A minibinder against a Rap1a immunity protein domain

The target was a Rap1a immunity protein domain-containing protein from Gammaproteobacteria, with this sequence: MIKAVTLWGALLLSLSAQNAYSADKNGRYWIYGVGRQVCETYLEARNNGGFSEISYKNWISGYLTASNRSSGDTYNLLGDTDFQGALSWIDMYCRKNPKNTIYMAMANLNAVYYPNRKKLK

The starting design was an 82-residue minibinder: KILPIALPWTDDDESPEGKILKAIVAALKKLGDEEAFKKDGFYAVIKVTAKNVDDIIAILSKYDDYEPQVDKLKKNRAALDN

Computed backbone of the complex, before any changes:
């Protein structure tokens, strides 16, 4: 009785701890690269093209790759849309929210697409 | 009829996103509909039904970032009543 209660108590605490953590204990995390830039700067890069635009596209594609790998039952978060469709969505988001950051745009894009993701190859 | 939507998950209760998540949970508790809300990895997933849709729309409409989710709910509002 006493040993069995202790084992079950430890198991329940372990399961709770595993389910509680993303980022730090306060839900915060560091953002590398152009993900910290505001949408206004992204839109300028999209308009200008070249190396600046490529930097954002690479960062965005890396974010999507990480989302696919780390989200449950996800082969392709974008579902039936493609990378250009994702960029168009981000462009629209950024026109409405020029002071928000690109990482905020990506978090919202991922949430909008998640229910309609492609789950299997 | 169930229509799933997702929002970015956060544990940052001070953020606008965190405040929205807390408001949703509170509204669902008041409706006796806590099972409609769950954390799914990086997402808060809400199973929207005729029972909760108007409260969810009202809460999400306070934050411009969630306009796509609000639009989806509004477009499907009548279908939830069937």
């Amino acid at each position: 009785m006493i040993k069995a209660v202790t084992l079950w108590g430890a198991l329940l605490l372990s399961l709770s701890a595993q389910n509680a953590y993303s980022a730090d204990k306060n839900g915060r995390y560091w953002i590398y690269g152009v993900g910290r830039q505001v949408c206004e700067t992204y839109l300028e890069a999209r308009n200008n093209g070249g190396f600046s635009e490529i930097s954002y596209k690479n960062w965005i594609s890396g974010y999507l790759t990480a989302s696919n790998r780390s989200s449950g039952d996800t082969y392709n978060l974008l579902g039936d849309t493609d990378f250009q469709g994702a960029l168009s969505w981000i462009d629209m988001y950024c026109r409405k929210n020029p002071k928000n950051t690109i990482y905020m745009a990506m978090a919202n894009l991922n949430a909008v697409y998640y229910p309609n993701r492609k789950k299997l190859k | 009829k169930i229509l799933p939507i997702a929002l970015p998950w956060t544990d940052d209760d001070e953020s606008p996103e965190g405040k929205i998540l807390k408001a949703i949970v509170a509204a669902l508790k008041k409706l006796g509909d806590e099972e409609a809300f769950k954390k799914d990895g990086f997402y808060a997933v809400i199973k929207v039904t005729a029972k909760n849709v108007d409260d969810i729309i009202a809460i999400l409409s306070k934050y411009d970032d969630y306009e796509p989710q609000v639009d989806k709910l509004k477009k499907n509002r009548a279908a939830l009543d069937n």

The site was largely helical. On the target, A107, A111, V112, Y114 and P115 offered a mostly nonpolar surface, while S67, S70, S71, Y93, K96 and several asparagines offered polar partners. The binder's first strand laid A6 and P8 around target A111, and binder D40, Y43 and V45, on the second and third strands, gathered around target Y114. Binder D65 and E67 reached target Y93 and K96, respectively. Every structure and outcome described here was computed, and none was measured.

In trial 1, the binder substitutions D40→E and Y43→F were together predicted to impair binding. D40 had hydrogen-bonded to target Y114, and Y43 had rested against target N110, A111 and Y114. The variant, with a longer acid and no ring hydroxyl at position 43, could not be placed reliably, and the two effects could not be separated.

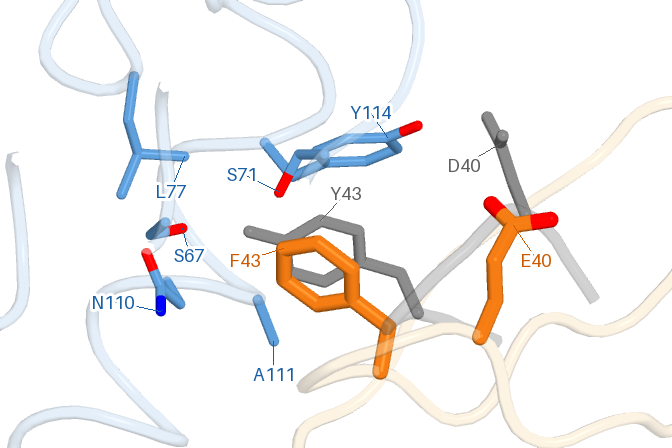
Binder Y43→F and D40→E near target S71, A111 and Y114, with old side chains gray, new ones orange and target residues blue. Only one of the repeated predictions is pictured each time, with dashes for its possible hydrogen bonds; the text goes by what most predictions agree on, which may be fewer bonds.

Trial 2 combined A6→L with Y43→F, and predicted binding was weaker. The small A6 had fitted against target A111, Y114 and P115. Leucine may have crowded that surface, or the tyrosine hydroxyl may have been missed, but no dependable complex emerged to distinguish these possibilities.

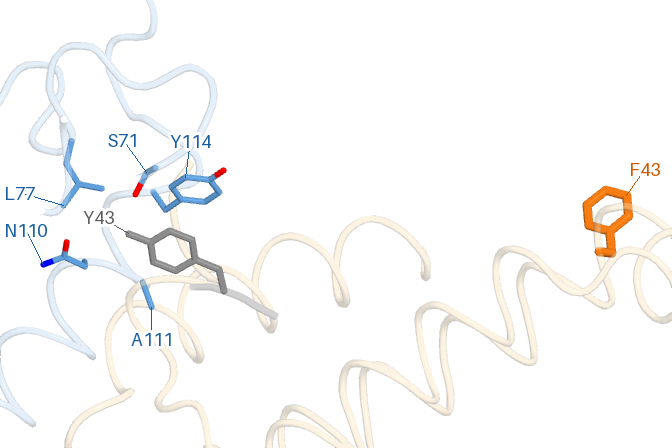
Binder Y43→F, overlaid on the earlier pose, beside target S71, N110 and Y114.

Trial 3, D40→M with Y43→P, was disfavored by the calculation. Methionine lacked the carboxylate that had bonded to target Y114, while proline removed an aromatic ring and is generally a poor fit for a strand. Either could explain why the binder's placement became uncertain.

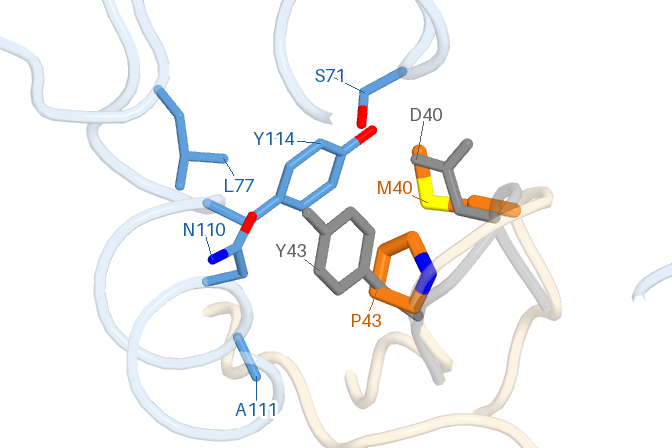
Binder Y43→P and D40→M, overlaid on the earlier pose, near target A111 and Y114.

In trial 4, D40→T and D65→L were predicted to be damaging. Loop residue D65 had hydrogen-bonded to target Y93 and N100, which a leucine side chain cannot do, and the acid facing target Y114 was removed as well. The resulting model was too uncertain to show new contacts.

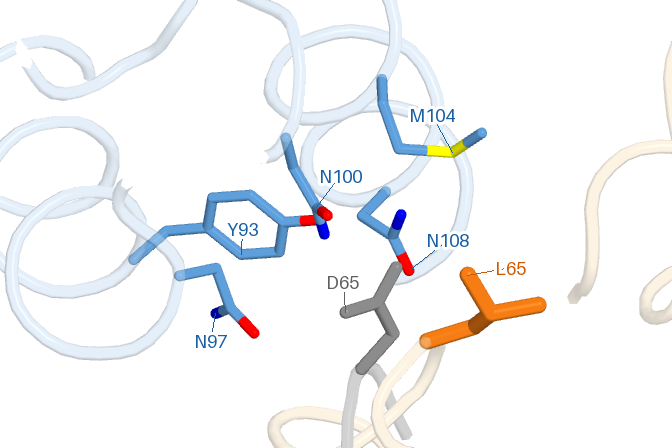
Binder D65→L among target Y93, N100 and N108.

Trial 5 introduced F42→H and Y66→L, both in loops, and weakened predicted binding. F42 had leaned on target S70, whereas Y66 had only grazed target N108. These modest contacts offered little explanation, and the variant had no well-defined position.

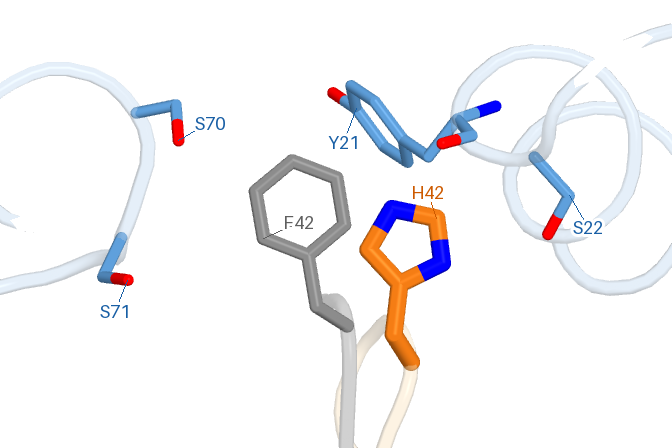
Binder F42→H near target S22, S70 and S71.

E67→D, alone in trial 6, was predicted to impair binding. E67, on the third helix, had formed a salt bridge with target K96. Aspartate kept the charge but was one methylene shorter, suggesting that reach mattered, although there was no reliable structure to confirm it.

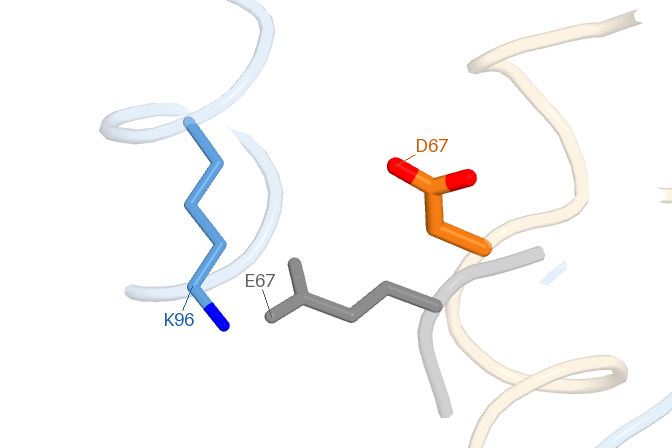
Binder E67→D opposite target K96.

The calculation also disfavored D12→Y in trial 7. This loop aspartate had lain at the edge of the interface, just touching target N26 and R28. Losing a negative charge near the arginine was one possible cause, but the tyrosine's contacts could not be established. The starting design remained the current lead.

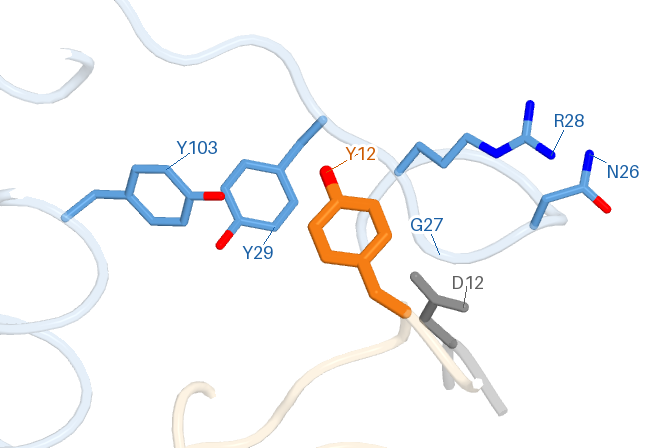
Binder D12→Y near target N26, G27 and R28.

Trial 8 paired K39→R with D65→E, and predicted binding was much stronger. On the second strand, R39 only brushed the target, as the lysine had. E65 still lay against target Y93, but the former hydrogen bonds to Y93 and N100 gave way to backbone-mediated bonds with target N97 and N108. Binder Q69 also replaced P68 against target V112. This pattern suggested a better seating of the loop and adjoining helix, though neither substitution was tested alone. Both were carried forward in the current lead.

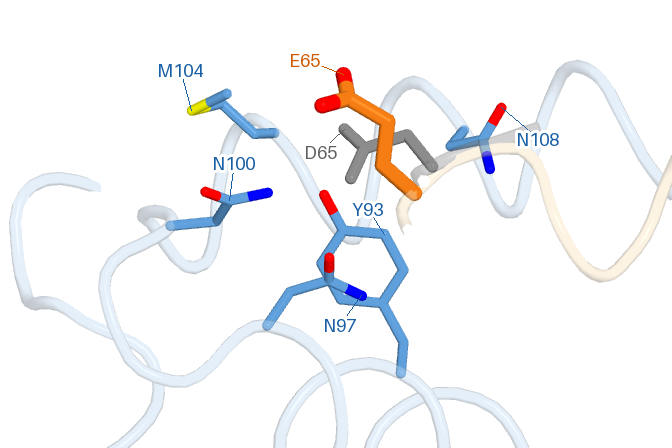
Binder D65→E among target Y93, N97 and N108.

In trial 9, P8→Y and Y43→W were predicted to be severely damaging. P8 had nestled against target A107, N108 and A111, and Y43 in the current lead added a hydrogen bond with target S71 to its packing. Both replacements were larger and may have overfilled these positions. No credible bound arrangement was obtained.

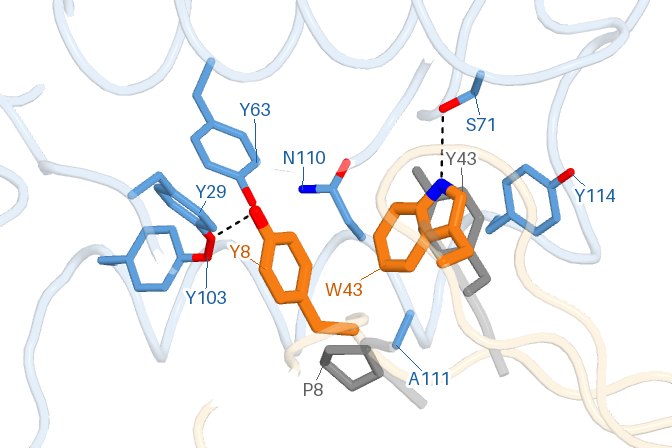
Binder Y43→W and P8→Y near target S71, Y103, A111 and Y114.

Trial 10, E65→M, gave weaker predicted binding. Methionine lay against target M104 and N108 and kept a backbone hydrogen bond to N108, but the other such bond moved from target N97 to Y93. Binder R39 gained a hydrogen bond to target S22, and binder P68 met target Y93. These additions apparently did not compensate for losing the glutamate's arrangement.

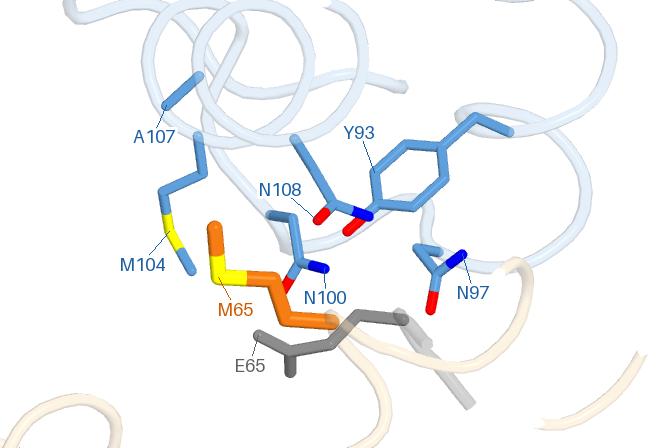
Binder E65→M beside target Y93, M104 and N108.

D40→S, in trial 11, was strongly disfavored by the calculation. Aspartate had both touched and hydrogen-bonded to target Y114. Serine can form hydrogen bonds too, but it is shorter and uncharged, and may have been unable to hold the tyrosine hydroxyl. This single change left the binder without a reliable placement.

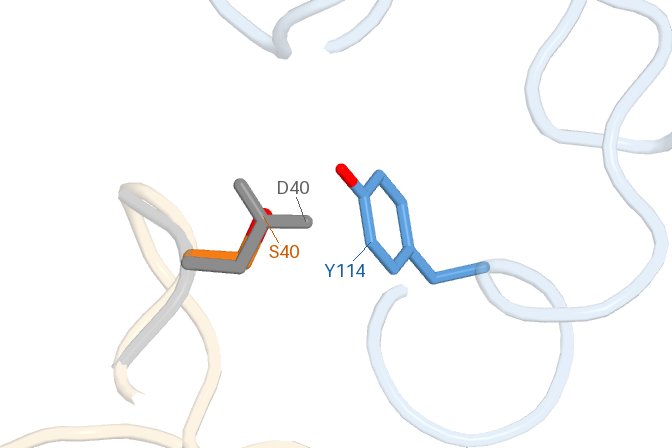
Binder D40→S, overlaid on the earlier pose, beside target Y114.

Trial 12 joined D64→H to E65→L, and predicted binding was much weaker. Loop position 64 stayed marginal, while L65 only skimmed the target and lacked the backbone bonds to target N97 and N108. The salt bridge from binder E67 to target K96 disappeared, as did the contact of binder P8 with target N108. The disturbance thus extended beyond the substituted loop.

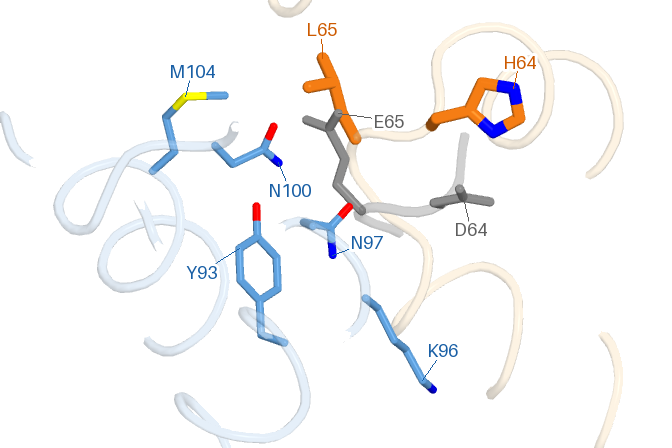
Binder E65→L and D64→H near target Y93, K96 and N97.

In trial 13, K72→L was predicted to impair binding greatly. K72, on the third helix, had made only glancing contact with target P115 and N116. So slight a contact did not explain the size of the effect, and the variant's model was too doubtful to interpret.

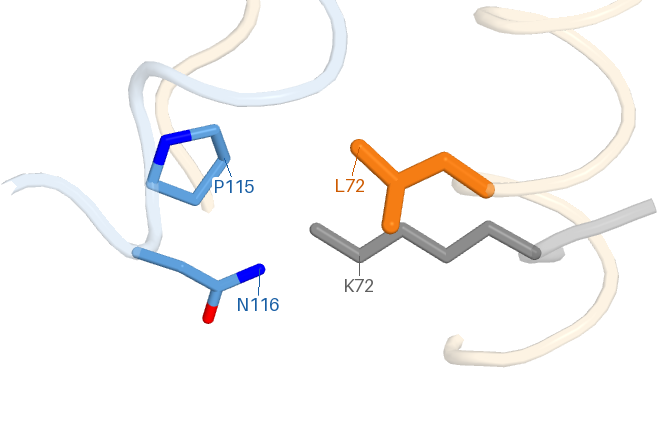
Binder K72→L near target P115 and N116.

Trial 14 made D40→E alone, and it was predicted to be advantageous. Glutamate preserved the hydrogen bond and packing with target Y114, and neighboring binder R39 gained a hydrogen bond to target S22. The extra methylene may have let the strand settle while keeping the carboxylate in reach. This cast suspicion on Y43→F in trial 1, although the background sequence had since changed. E40 joined R39 and E65 in the current lead.

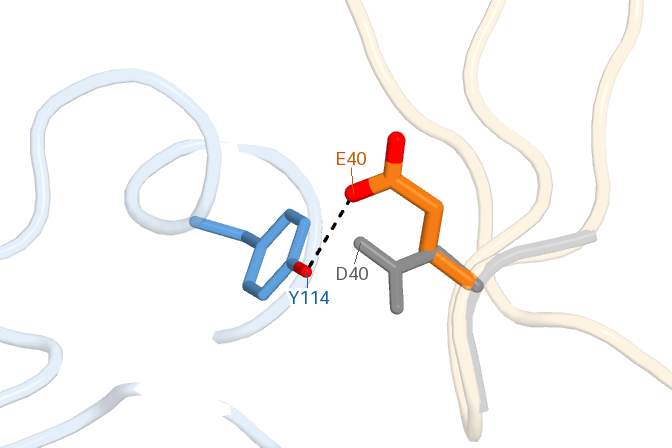
Binder D40→E beside target Y114.

With D12→F and E40→Y in trial 15, predicted binding was far weaker. In the current lead, D12 formed a salt bridge with target R28 and E40 bonded to target Y114. Exchanging both acids for aromatic rings plausibly removed useful polar anchors, though no trustworthy complex showed where the rings went.

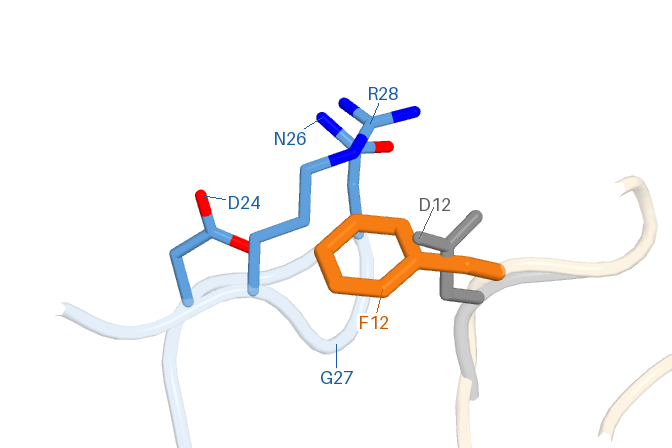
Binder D12→F, overlaid on the earlier pose, near target N26 and R28.

Trial 16, E14→W, was predicted to be highly damaging. Neither residue at this loop position made lasting contact with the target. Nevertheless, binder R39 lost its bond to target S22, and target N108 lost both its backbone bond with binder E65 and its packing with binder Y66. The effect seemed indirect, and the contacts did not reveal its route.

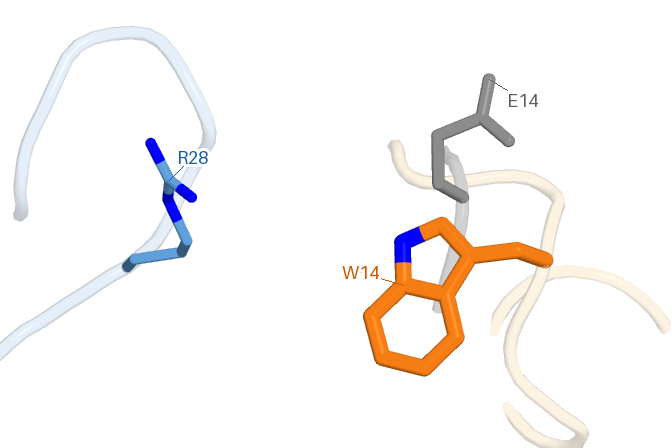
Binder E14→W shown with target R28.

In trial 17, F42→R and D64→T were predicted to improve binding. Phenylalanine had merely rested on target S22 and S70, whereas arginine hydrogen-bonded to target Y63, S67 and S70, its guanidinium group being well suited to hydroxyl-bearing partners. T64 turned a faint contact with target N97 into a hydrogen bond. Binder R39 lost its bond to target S22, which therefore appeared dispensable. Either substitution could have supplied the gain, and both entered the current lead.

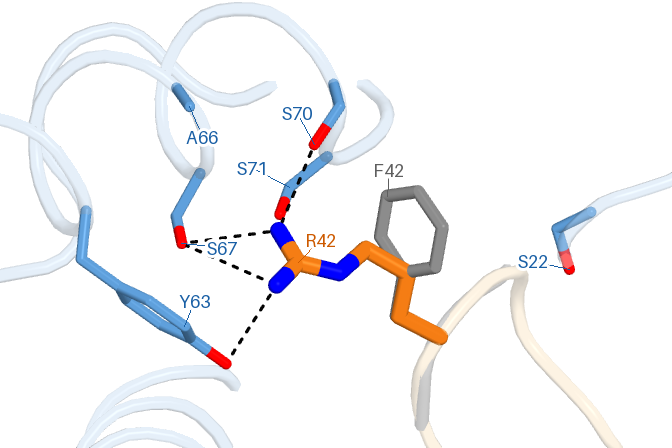
Binder F42→R among target Y63, S67 and S70.

Trial 18 combined D11→Y with P68→K and was strongly disfavored by the calculation. Loop residue Y11 lay against target Y21, N26 and G27, where aspartate had hardly reached. K68, on the third helix, kept proline's contact with target W89 and added V112. However, binder E65 lost its backbone bonds to target N97 and N108, and binder Y66 left N108. These losses probably outweighed the new packing, and neither substitution was kept.

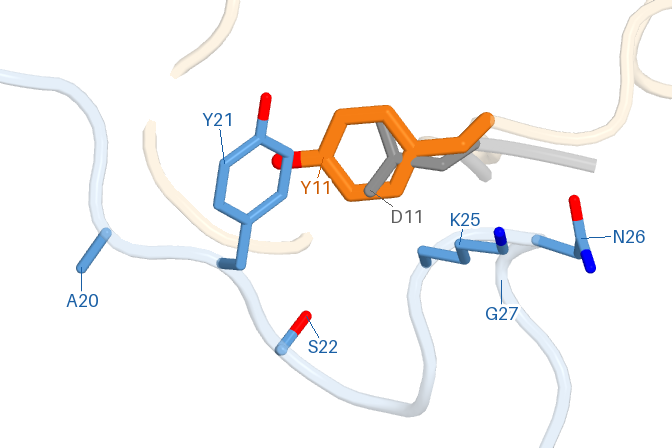
Binder D11→Y near target Y21, N26 and G27.

The best design was that of trial 17, carrying K39→R, D40→E, F42→R, D64→T and D65→E. Its predicted binding was much stronger than that of the starting design, and its interface was modelled with confidence. Its sequence was: KILPIALPWTDDDESPEGKILKAIVAALKKLGDEEAFKREGRYAVIKVTAKNVDDIIAILSKYTEYEPQVDKLKKNRAALDN

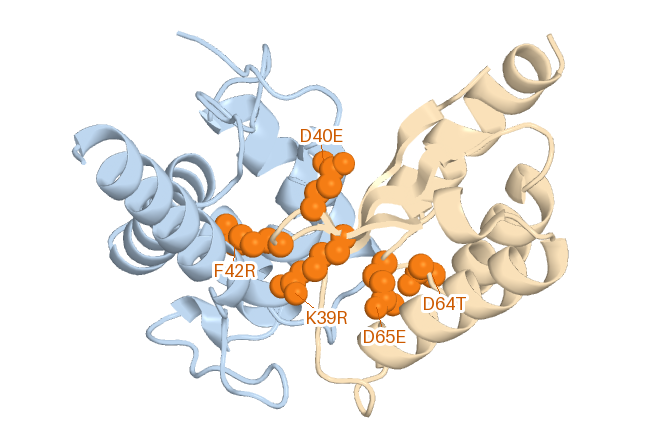
The whole final complex, with the target pale blue, the binder pale orange and side chains that differ from the start as orange spheres.

Taken together, the predictions favored a binder that covered target A111, Y114 and P115 with compact residues at positions 6, 8 and 45 and tyrosine at 43. Every variant that replaced this tyrosine fared worse, although each carried a second change. Position 40 was best served by an acid facing target Y114, with glutamate preferred to aspartate and serine strongly disfavored. Around this patch, the favored design used polar partners: arginine at 42 for target Y63, S67 and S70, threonine at 64 for target N97, aspartate at 12 for target R28, and glutamate rather than aspartate at 67 for target K96.

The predictions also favored glutamate at binder position 65, with backbone hydrogen bonds to target N97 and N108, one or both of which vanished in several disfavored variants. They argued against methionine or leucine there, against replacing the acids at binder positions 11, 12 and 14 with aromatic residues, and against leucine in place of binder K72. Extra nonpolar contact brought no predicted benefit when it came at the expense of this polar network.